The target was a bacterial protein containing a DUF3891 domain. The site examined was a largely helical surface on which hydrophobic side chains lay among polar and charged ones, and the binder was a nanobody.

Target sequence: MIRQETATDWVLITHPDHARLAGRFADAWGNDRFARPEPYQDIRYAVYHHDDGWLARDAAPSLTPAGLPEAFTRTLVGAYSAFEEIDLPAYLAVRARATAEVAEVNPYAGILVSMHTYNLLSEQADLDSIRPEHRDAHARFLDEQKSWQQETAARLGAAPEALLRGFEFLQCCDNLSLIVCSGYEQPRTLRHTHPDADGVRHTIRCAPAGADTYTLDPWPLAPDKLELEIPCRQVPKAEATTTGAFRAAFAAAPVATRRVTLRRAAA

Starting nanobody: QVQLQESGGGLVQPGGSLRLSCAASGTFLWLLKLGWYRQAPGKERELVASISFSGDTKYAESVEGRFTISRDNVKNTLYLQMNSLKPEDTAMYYCRDILSSSWGQGTQVTVSS

Backbone model:
């Protein structure tokens, strides 16, 4: 889940709904300066579905030992993941399922989801936080993803440069969606550099510009303004004091919408 | 599977410079978190510098400000630029995928007058 809060409520967005928002950013990408990456339809599928493995886990959410909904929050934007506080084998199973389900439909997209997961668990992870009993499982998972990517890319004849660009694009859309869904309050550079029409690579800066409004600079989207709606649930904090109560309140909460705007920075 | 080949070692005077190279093959470059390790005679191997695929670097305190790690993702090559070399930098230098348990043969760096 991705979590925001009010004074009285938890505001919760599921991982699959966050991934759909990332996909909406992918759909809007492309102008005279920044082209869509190729093969676009395969890359788009990966962006939309990269978190589908979370569906069952988000349907039965849990509290941390501190009594907070387990979630990605604005305080985790740009932070390394710490594994000492999670069930690593269960987490790896979610990630393996996400890759396998995407790959069953679109093997090319499956490679991109695997590259994303590999990056999260190797570069973005605090490897020193992995408990000793989980180190072999972590290493085996990375080796399995590595072998599968190499074998599948060879079978498809997939170009490494195109895979790399698709991966960079996936993580850019994912990162933007997480910034938006968490309500991140500070300027942030999006993941990776992105080529313009002349092949010059740019870092894209995302900055808050009012309530649920963000600017991107340089601007990579086709429209000058993009307005989107995100499904969310509001759960009263008073009803979420135990995991059982939290699950019941979450299941009973009506799906609401949250509006978000992306626009060009003022000239 | 992964093949890493070190080069660029040699004999240099104190205060001199060397540039080590490591060519990687047999895998995709985004699957590698690369580092330079060194082992002086009678000492344990130590991490000198590391670089992620994304370009994030770490340095041992003893080399910070003097050594620069870089990678060329087009050539799939790792570099270690070693400036202001000291006799204490004399060691066998190894290029390695940090997530691997295997070691290559390395390249000798000797700093002596």
């Amino acid at each position: 889940m991705i979590r925001q809060e009010t004074a009285t409520d938890w505001v919760l967005i599921t991982h699959p709904d966050h991934a759909r928002l990332a996909g909406r950013f992918a759909d809007a990408w492309g102008n005279d300066r920044f082209a869509r990456p190729e093969p676009y339809q395969d890359i788009r599928y990966a962006v939309y579905h990269h978190d589908d493995g979370w569906l069952a886990r988000d349907a039965a959410p849990s509290l941390t030992p501190a009594g907070l909904p387990e979630a990605f929050t604005r305080t985790l934007v740009g932070a390394y993941s710490a594994f000492e506080e999670i069930d690593l084998p269960a987490y790896l199973a979610v990630r393996a399922r996400a890759t396998a389900e995407v790959a069953e439909v679109n093997p090319y997209a499956g490679i991109l989801v695997s590259m994303h997961t590999y990056n999260l668990l190797s570069e973005q992870a605090d490897l020193d936080s992995i408990r000793p009993e989980h180190r072999d499982a972590h290493a085996r998972f990375l080796d399995e993803q590595k072998s599968w990517q190499q074998e599948t890319a060879a079978r498809l004849g997939a170009a490494p440069e195109a895979l790399l660009r698709g991966f960079e694009f996936l993580q850019c859309c994912d990162n933007l969606s997480l910034i938006v869904c968490s309500g991140y309050e500070q300027p942030r550079t999006l993941r990776h550099t992105h080529p313009d029409a002349d092949g010059v690579r740019h870092t894209i800066r995302c900055a808050p510009a009012g309530a649920d409004t963000y600017t991107l600079d340089p601007w990579p989207l086709a429209p000058d303004k993009l307005e989107l709606e995100i499904p969310c649930r509001q759960v009263p904090k008073a009803e979420a004091t135990t995991t059982g109560a939290f699950r019941a309140a979450f299941a009973a909460a009506p799906v609401a919408t949250r509006r978000v705007t992306l626009r060009r920075a003022a000239a | 599977q992964v093949q890493l080949q070190e080069s660029g070692g040699g004999l240099v005077q104190p205060g001199g410079s060397l540039r080590l190279s490591c060519a990687a093959s047999g895998t995709f470059l985004w699957l590698l978190k690369l580092g330079w390790y060194r082992q002086a005679p009678g000492k344990e191997r130590e991490l000198v510098a590391s670089i992620s695929f994304s370009g994030d670097t770490k340095y041992a305190e003893s080399v910070e400000g003097r050594f620069t790690i870089s990678r060329d993702n087009v050539k799939n090559t790792l570099y270690l630029q070693m400036n202001s070399l000291k006799p204490e930098d004399t060691a066998m230098y190894y290029c390695r995928d940090i997530l691997s348990s295997s070691w290559g043969q390395g390249t000798q760096v000797t700093v002596s007058s």

Residues were numbered sequentially along each chain, without an antibody numbering scheme. Initially, the binder's CDR1 loop lay against target residues including M115, Y118, Q150 and L164, while CDR2 met target E123 and CDR3 reached target K146. All structures and binding outcomes were computed, and none was measured. Each variant was built from and compared with the reference, the best design up to that point.

## Variant 1: F28->L and W30->F

The predicted verdict on F28->L with W30->F was much poorer binding. In CDR1, F28 had rested against target Q150, A153 and P160, while W30 had covered M115, P160, L163 and L164 and hydrogen-bonded to Q149. Both mutations reduced side-chain size, but the complex could not be modelled reliably and their effects could not be separated.

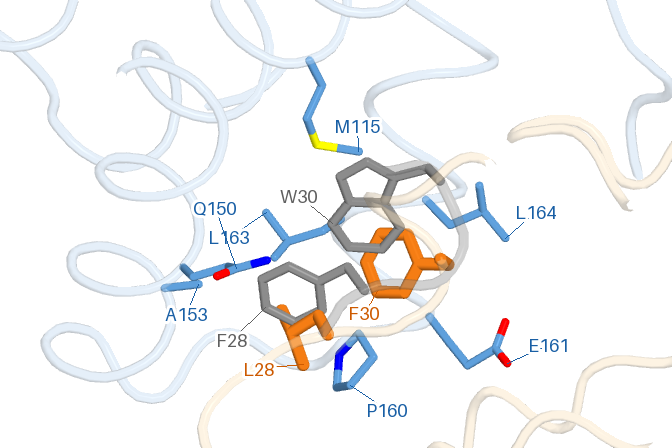
F28->L and W30->F near target M115, Q150 and L164, with old side chains in gray, new ones in orange and target residues in blue. Here and below, any dashes link polar atoms that lie close in one sampled model; the text follows the consensus of the predictions, so the two can differ.

## Variant 2: F53->T

Owing to F53->T, the complex was predicted to weaken greatly. F53, in CDR2, had touched target L164 and hydrogen-bonded through its backbone to E123. Threonine may have been too small to replace that hydrophobic contact in this setting, although no dependable structure emerged.

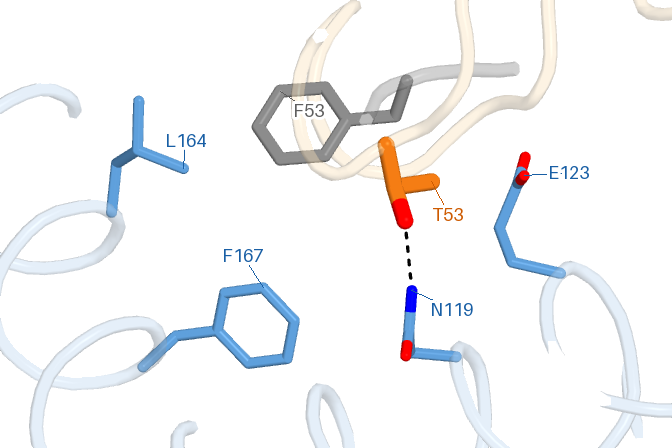
F53->T beside target E123 and L164.

## Variant 3: L32->D

For L32->D, computed binding was higher, and this variant became the reference. The CDR1 leucine had made no lasting target contact. Aspartate formed a salt bridge with target K146 and lay against Y118, hydrogen-bonding to it, so the gain plausibly came from giving these residues a complementary partner. The binder also shifted: its L29 reached target M115 and P160, which its W30 left.

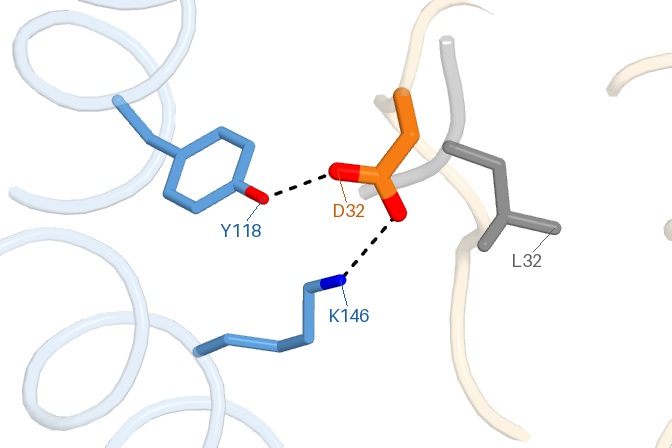
L32->D beside target Y118 and K146.

## Variant 4: W30->F

Once W30->F was made, the binder was expected to grip more loosely than the reference. Neither ring held a consistent target contact in this arrangement, so the contacts did not explain the decline.

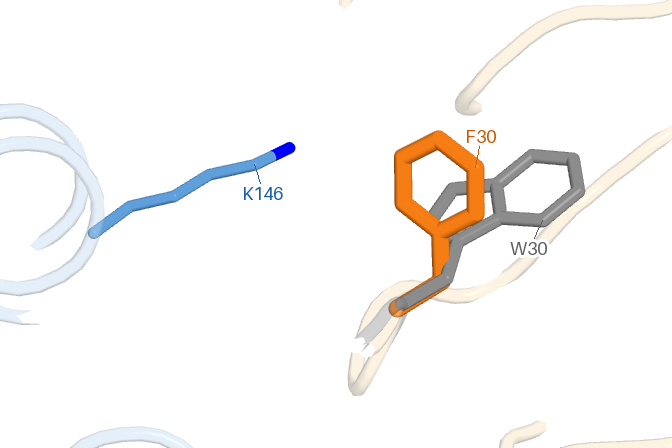
W30->F with target K146.

## Variant 5: F28->Q

For this binder, F28->Q severely hindered predicted binding. The phenylalanine had nestled among target Q149, Q150, A153 and L163. No reliable complex was obtained with glutamine, whose flexible, polar side chain was probably a poor substitute for a broad nonpolar ring.

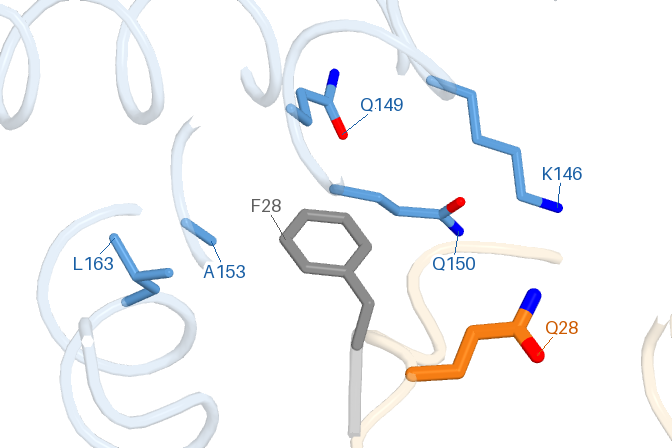
F28->Q among target Q149, Q150, A153 and L163.

## Variant 6: L31->N and F53->H

The modelled verdict on L31->N with F53->H was far weaker binding. L31, in CDR1, had touched target M115 and Y118. Asparagine contacted M115 and F167 and hydrogen-bonded to K146, to the M115 backbone and, through its own backbone, to N119. At binder position 53, histidine kept the contacts with target E123 and F167, lost L164 and hydrogen-bonded to E168.

The binder shifted as well, drawing its F28 away from target Q149 and A153. The new hydrogen bonds apparently did not repay the loss of hydrophobic packing, though neither mutation was tested alone.

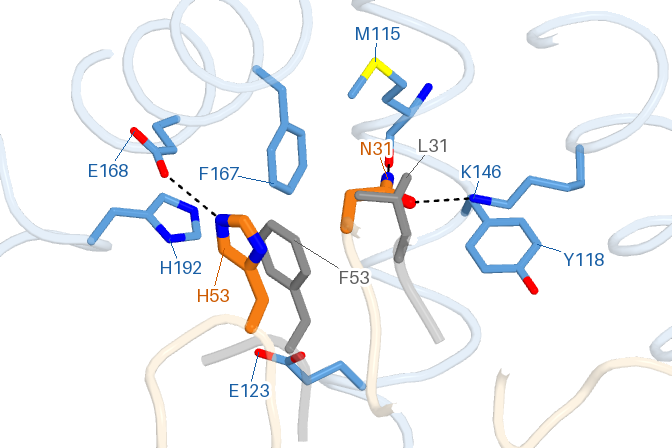
L31->N and F53->H near target M115, Y118, E123 and F167.

## Variant 7: F28->P and D97->A

With F28->P and D97->A, the predicted complex weakened sharply. Proline removed the ring that had lain against target Q149, Q150, A153 and L163, and alanine removed the CDR3 charge that had paired with target K146. Either could have been responsible, and no trustworthy structure was available to distinguish them.

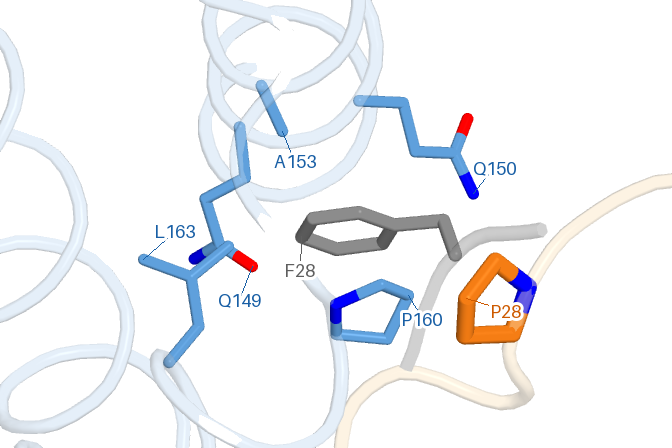
F28->P near target Q149, Q150, A153 and L163.

## Variant 8: L31->V and F53->G

For L31->V with F53->G, expected binding was much lower. L31 had contacted target M115 and Y118, and F53 had covered L164 and F167. The variant could not be placed with confidence, but trimming both side chains presumably left this hydrophobic surface poorly filled.

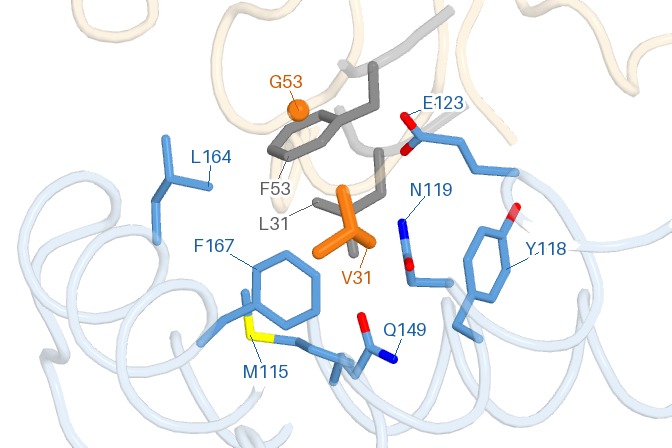
L31->V and F53->G near target M115, Y118, L164 and F167.

## Variant 9: W30->F and F53->T

Once W30->F and F53->T were made, the binder was predicted to hold more tightly, and both were carried forward. Whereas W30 had been disengaged, F30 settled onto target M115, L163, L164 and F167. T53 gave up L164 and F167 but kept the backbone hydrogen bond to E123 and added a side-chain one. Binder L29 lost its hold on the hydrophobic patch, while L99 reached target S122.

Each mutation had fared badly alone, although F53->T had been tested before D32 was present. The pair may therefore have cooperated, with threonine vacating a surface that F30 then occupied.

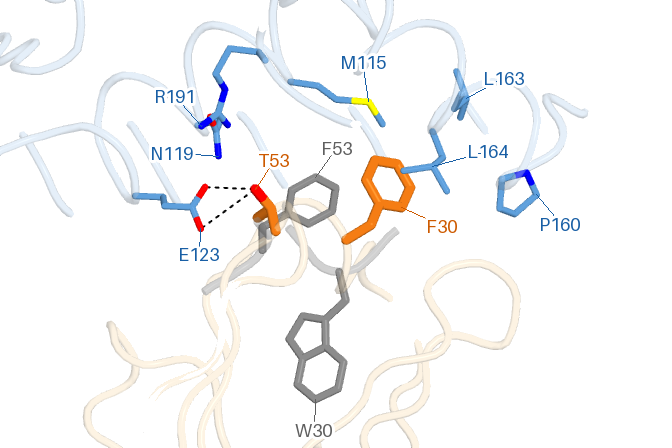
W30->F and F53->T near target M115, E123, L163 and L164.

## Variant 10: S52->W

In the new reference, S52->W hindered computed binding. The CDR2 serine had only grazed target E123, whereas tryptophan pressed against S122 and E123. The binder shifted, its G26 losing a backbone hydrogen bond to target Q150 and its F28 trading M115 and Q149 for A154 and A158. Bulk in CDR2 thus seemed to disturb the seating of CDR1.

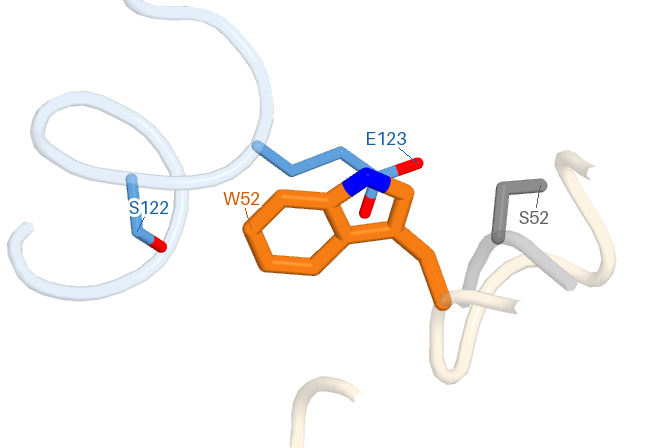
S52->W beside target S122 and E123.

## Variant 11: F30->G and S52->A

The predicted verdict on F30->G with S52->A was a large loss of binding, and no credible complex was found. Glycine removed the ring covering target M115, L163, L164 and F167, while alanine replaced a serine with little contact. The missing ring was the likelier cause, but this was not isolated.

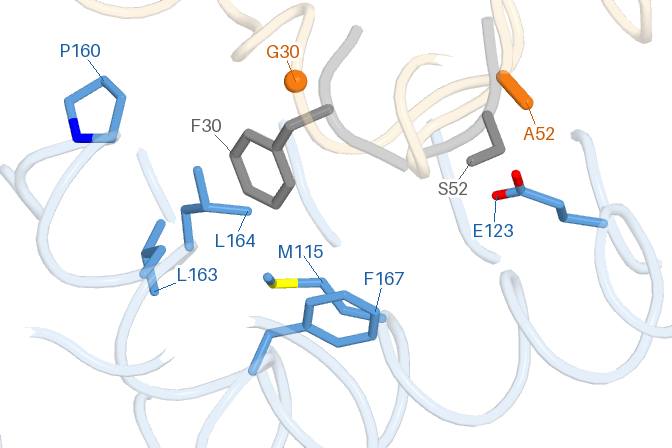
F30->G and S52->A near target M115, E123, L164 and F167.

## Variant 12: D32->W

Owing to D32->W, the complex was expected to become far weaker. Aspartate had hydrogen-bonded to target Y118 and paired with K146. The bulky, neutral tryptophan could not supply that salt bridge, a probable reason for the decline, although its placement remained uncertain.

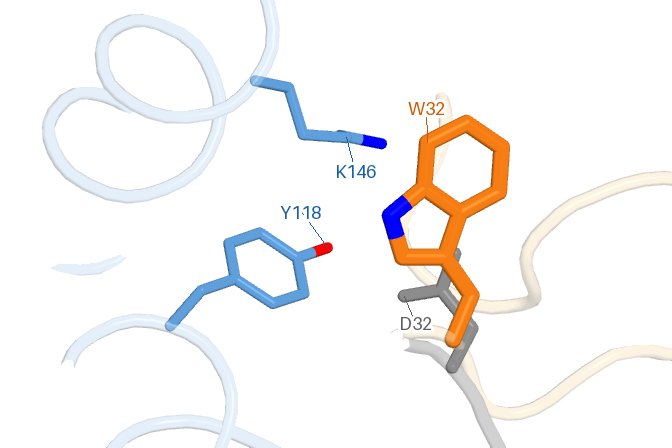
D32->W beside target Y118 and K146.

## Variant 13: L31->F

For L31->F, predicted binding was markedly lower. Leucine had fitted among target M115, Y118 and F167. Phenylalanine preserved the hydrophobic character yet gave no dependable structure, suggesting that size and shape also mattered here.

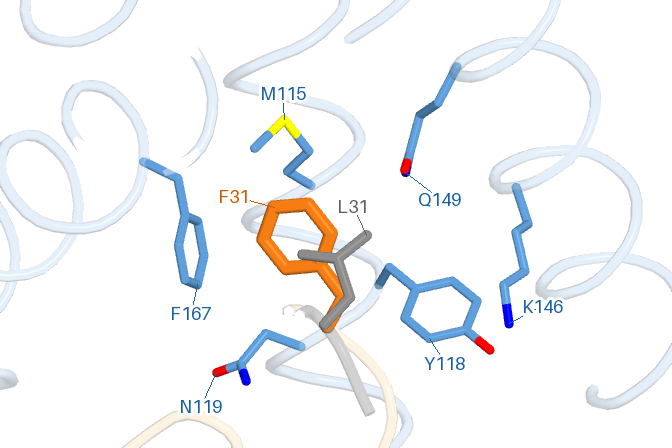
L31->F among target M115, Y118 and F167.

## Variant 14: D32->Y and S52->D

After D32->Y and S52->D, the modelled grip was looser than that of the reference. Tyrosine lay against target Y118 and K146 but lacked the aspartate's hydrogen bond and salt bridge. D52 brought a negative charge close to target E123, which serine had scarcely reached. Both lost attraction and added repulsion could have contributed.

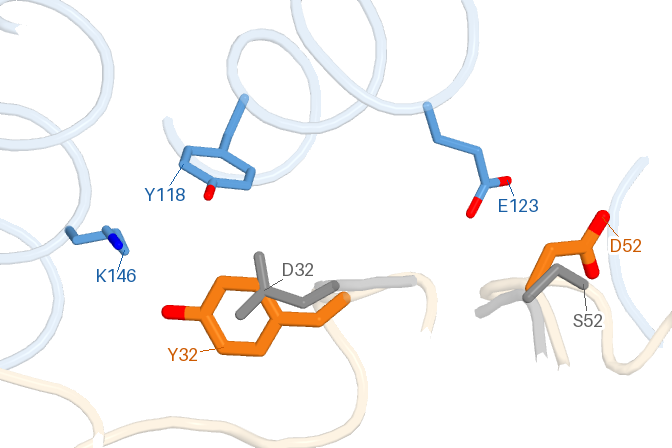
D32->Y and S52->D near target Y118, E123 and K146.

## Variant 15: T53->V

For this binder, T53->V hindered predicted binding. Valine, similar to threonine in shape, still touched target E123 and kept the backbone hydrogen bond, but lost the side-chain one. This close comparison pointed to the threonine hydroxyl as the useful feature.

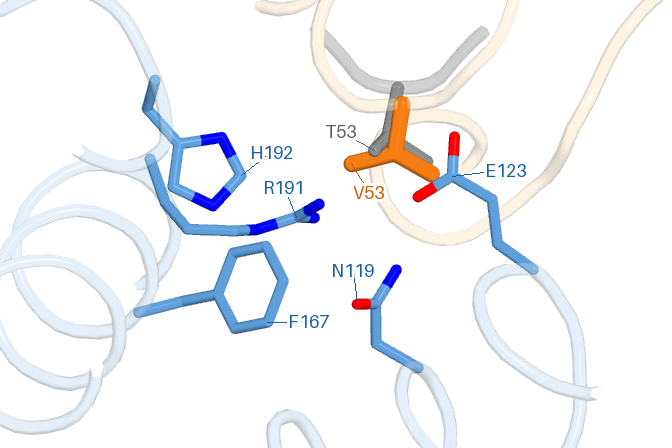
T53->V near target N119, E123 and R191.

## Variant 16: S52->G

The computed verdict on S52->G was improved binding, and the mutation was retained. Like serine, glycine hardly contacted target E123. Elsewhere, binder S54 gained a hydrogen bond to the backbone of target H192, while binder D56 approached the like-charged E123. Glycine may have let CDR2 settle against the target loop, although its own contacts did not explain the gain.

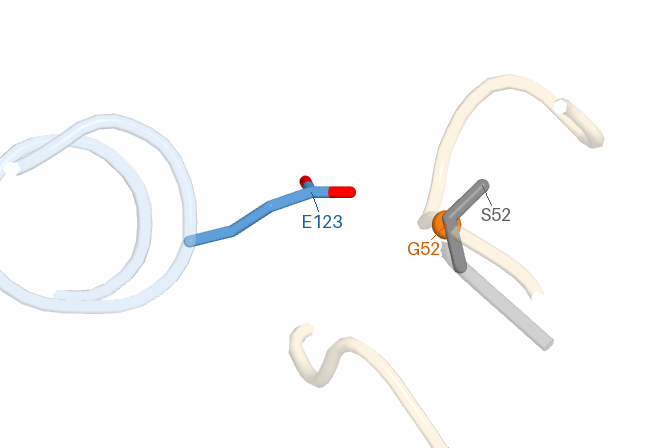
S52->G beside target E123.

## The final design and the target's preferences

The best design was variant 16, which carried W30->F, L32->D, S52->G and F53->T. It was predicted to bind far better than the starting nanobody, with moderate confidence in the modelled interface.

Final nanobody: QVQLQESGGGLVQPGGSLRLSCAASGTFLFLDKLGWYRQAPGKERELVASIGTSGDTKYAESVEGRFTISRDNVKNTLYLQMNSLKPEDTAMYYCRDILSSSWGQGTQVTVSS

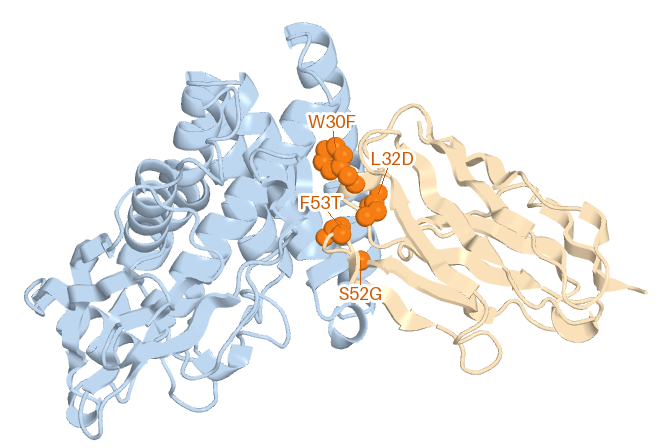
The final complex, with the target in pale blue, the binder in pale orange and side chains differing from the start as orange spheres.

The predictions favored a hydrophobic CDR1 core of F28, L31 and F30, covering target M115, Y118, L163, L164 and F167, with F30 helping only in the company of T53. Beside this core, they favored an acidic residue at binder position 32 to engage target Y118 and K146. In CDR2, they preferred glycine at position 52 and, with F30 in place, threonine at 53, which hydrogen-bonded to target E123 and R191.

They disfavored a polar replacement for F28, a larger ring in place of L31, aromatics at position 32, bulk at 52 and loss of the hydroxyl at 53. Shrinking the core residues or placing an acid at 52 also appeared unfavorable, although that evidence came largely from paired mutations.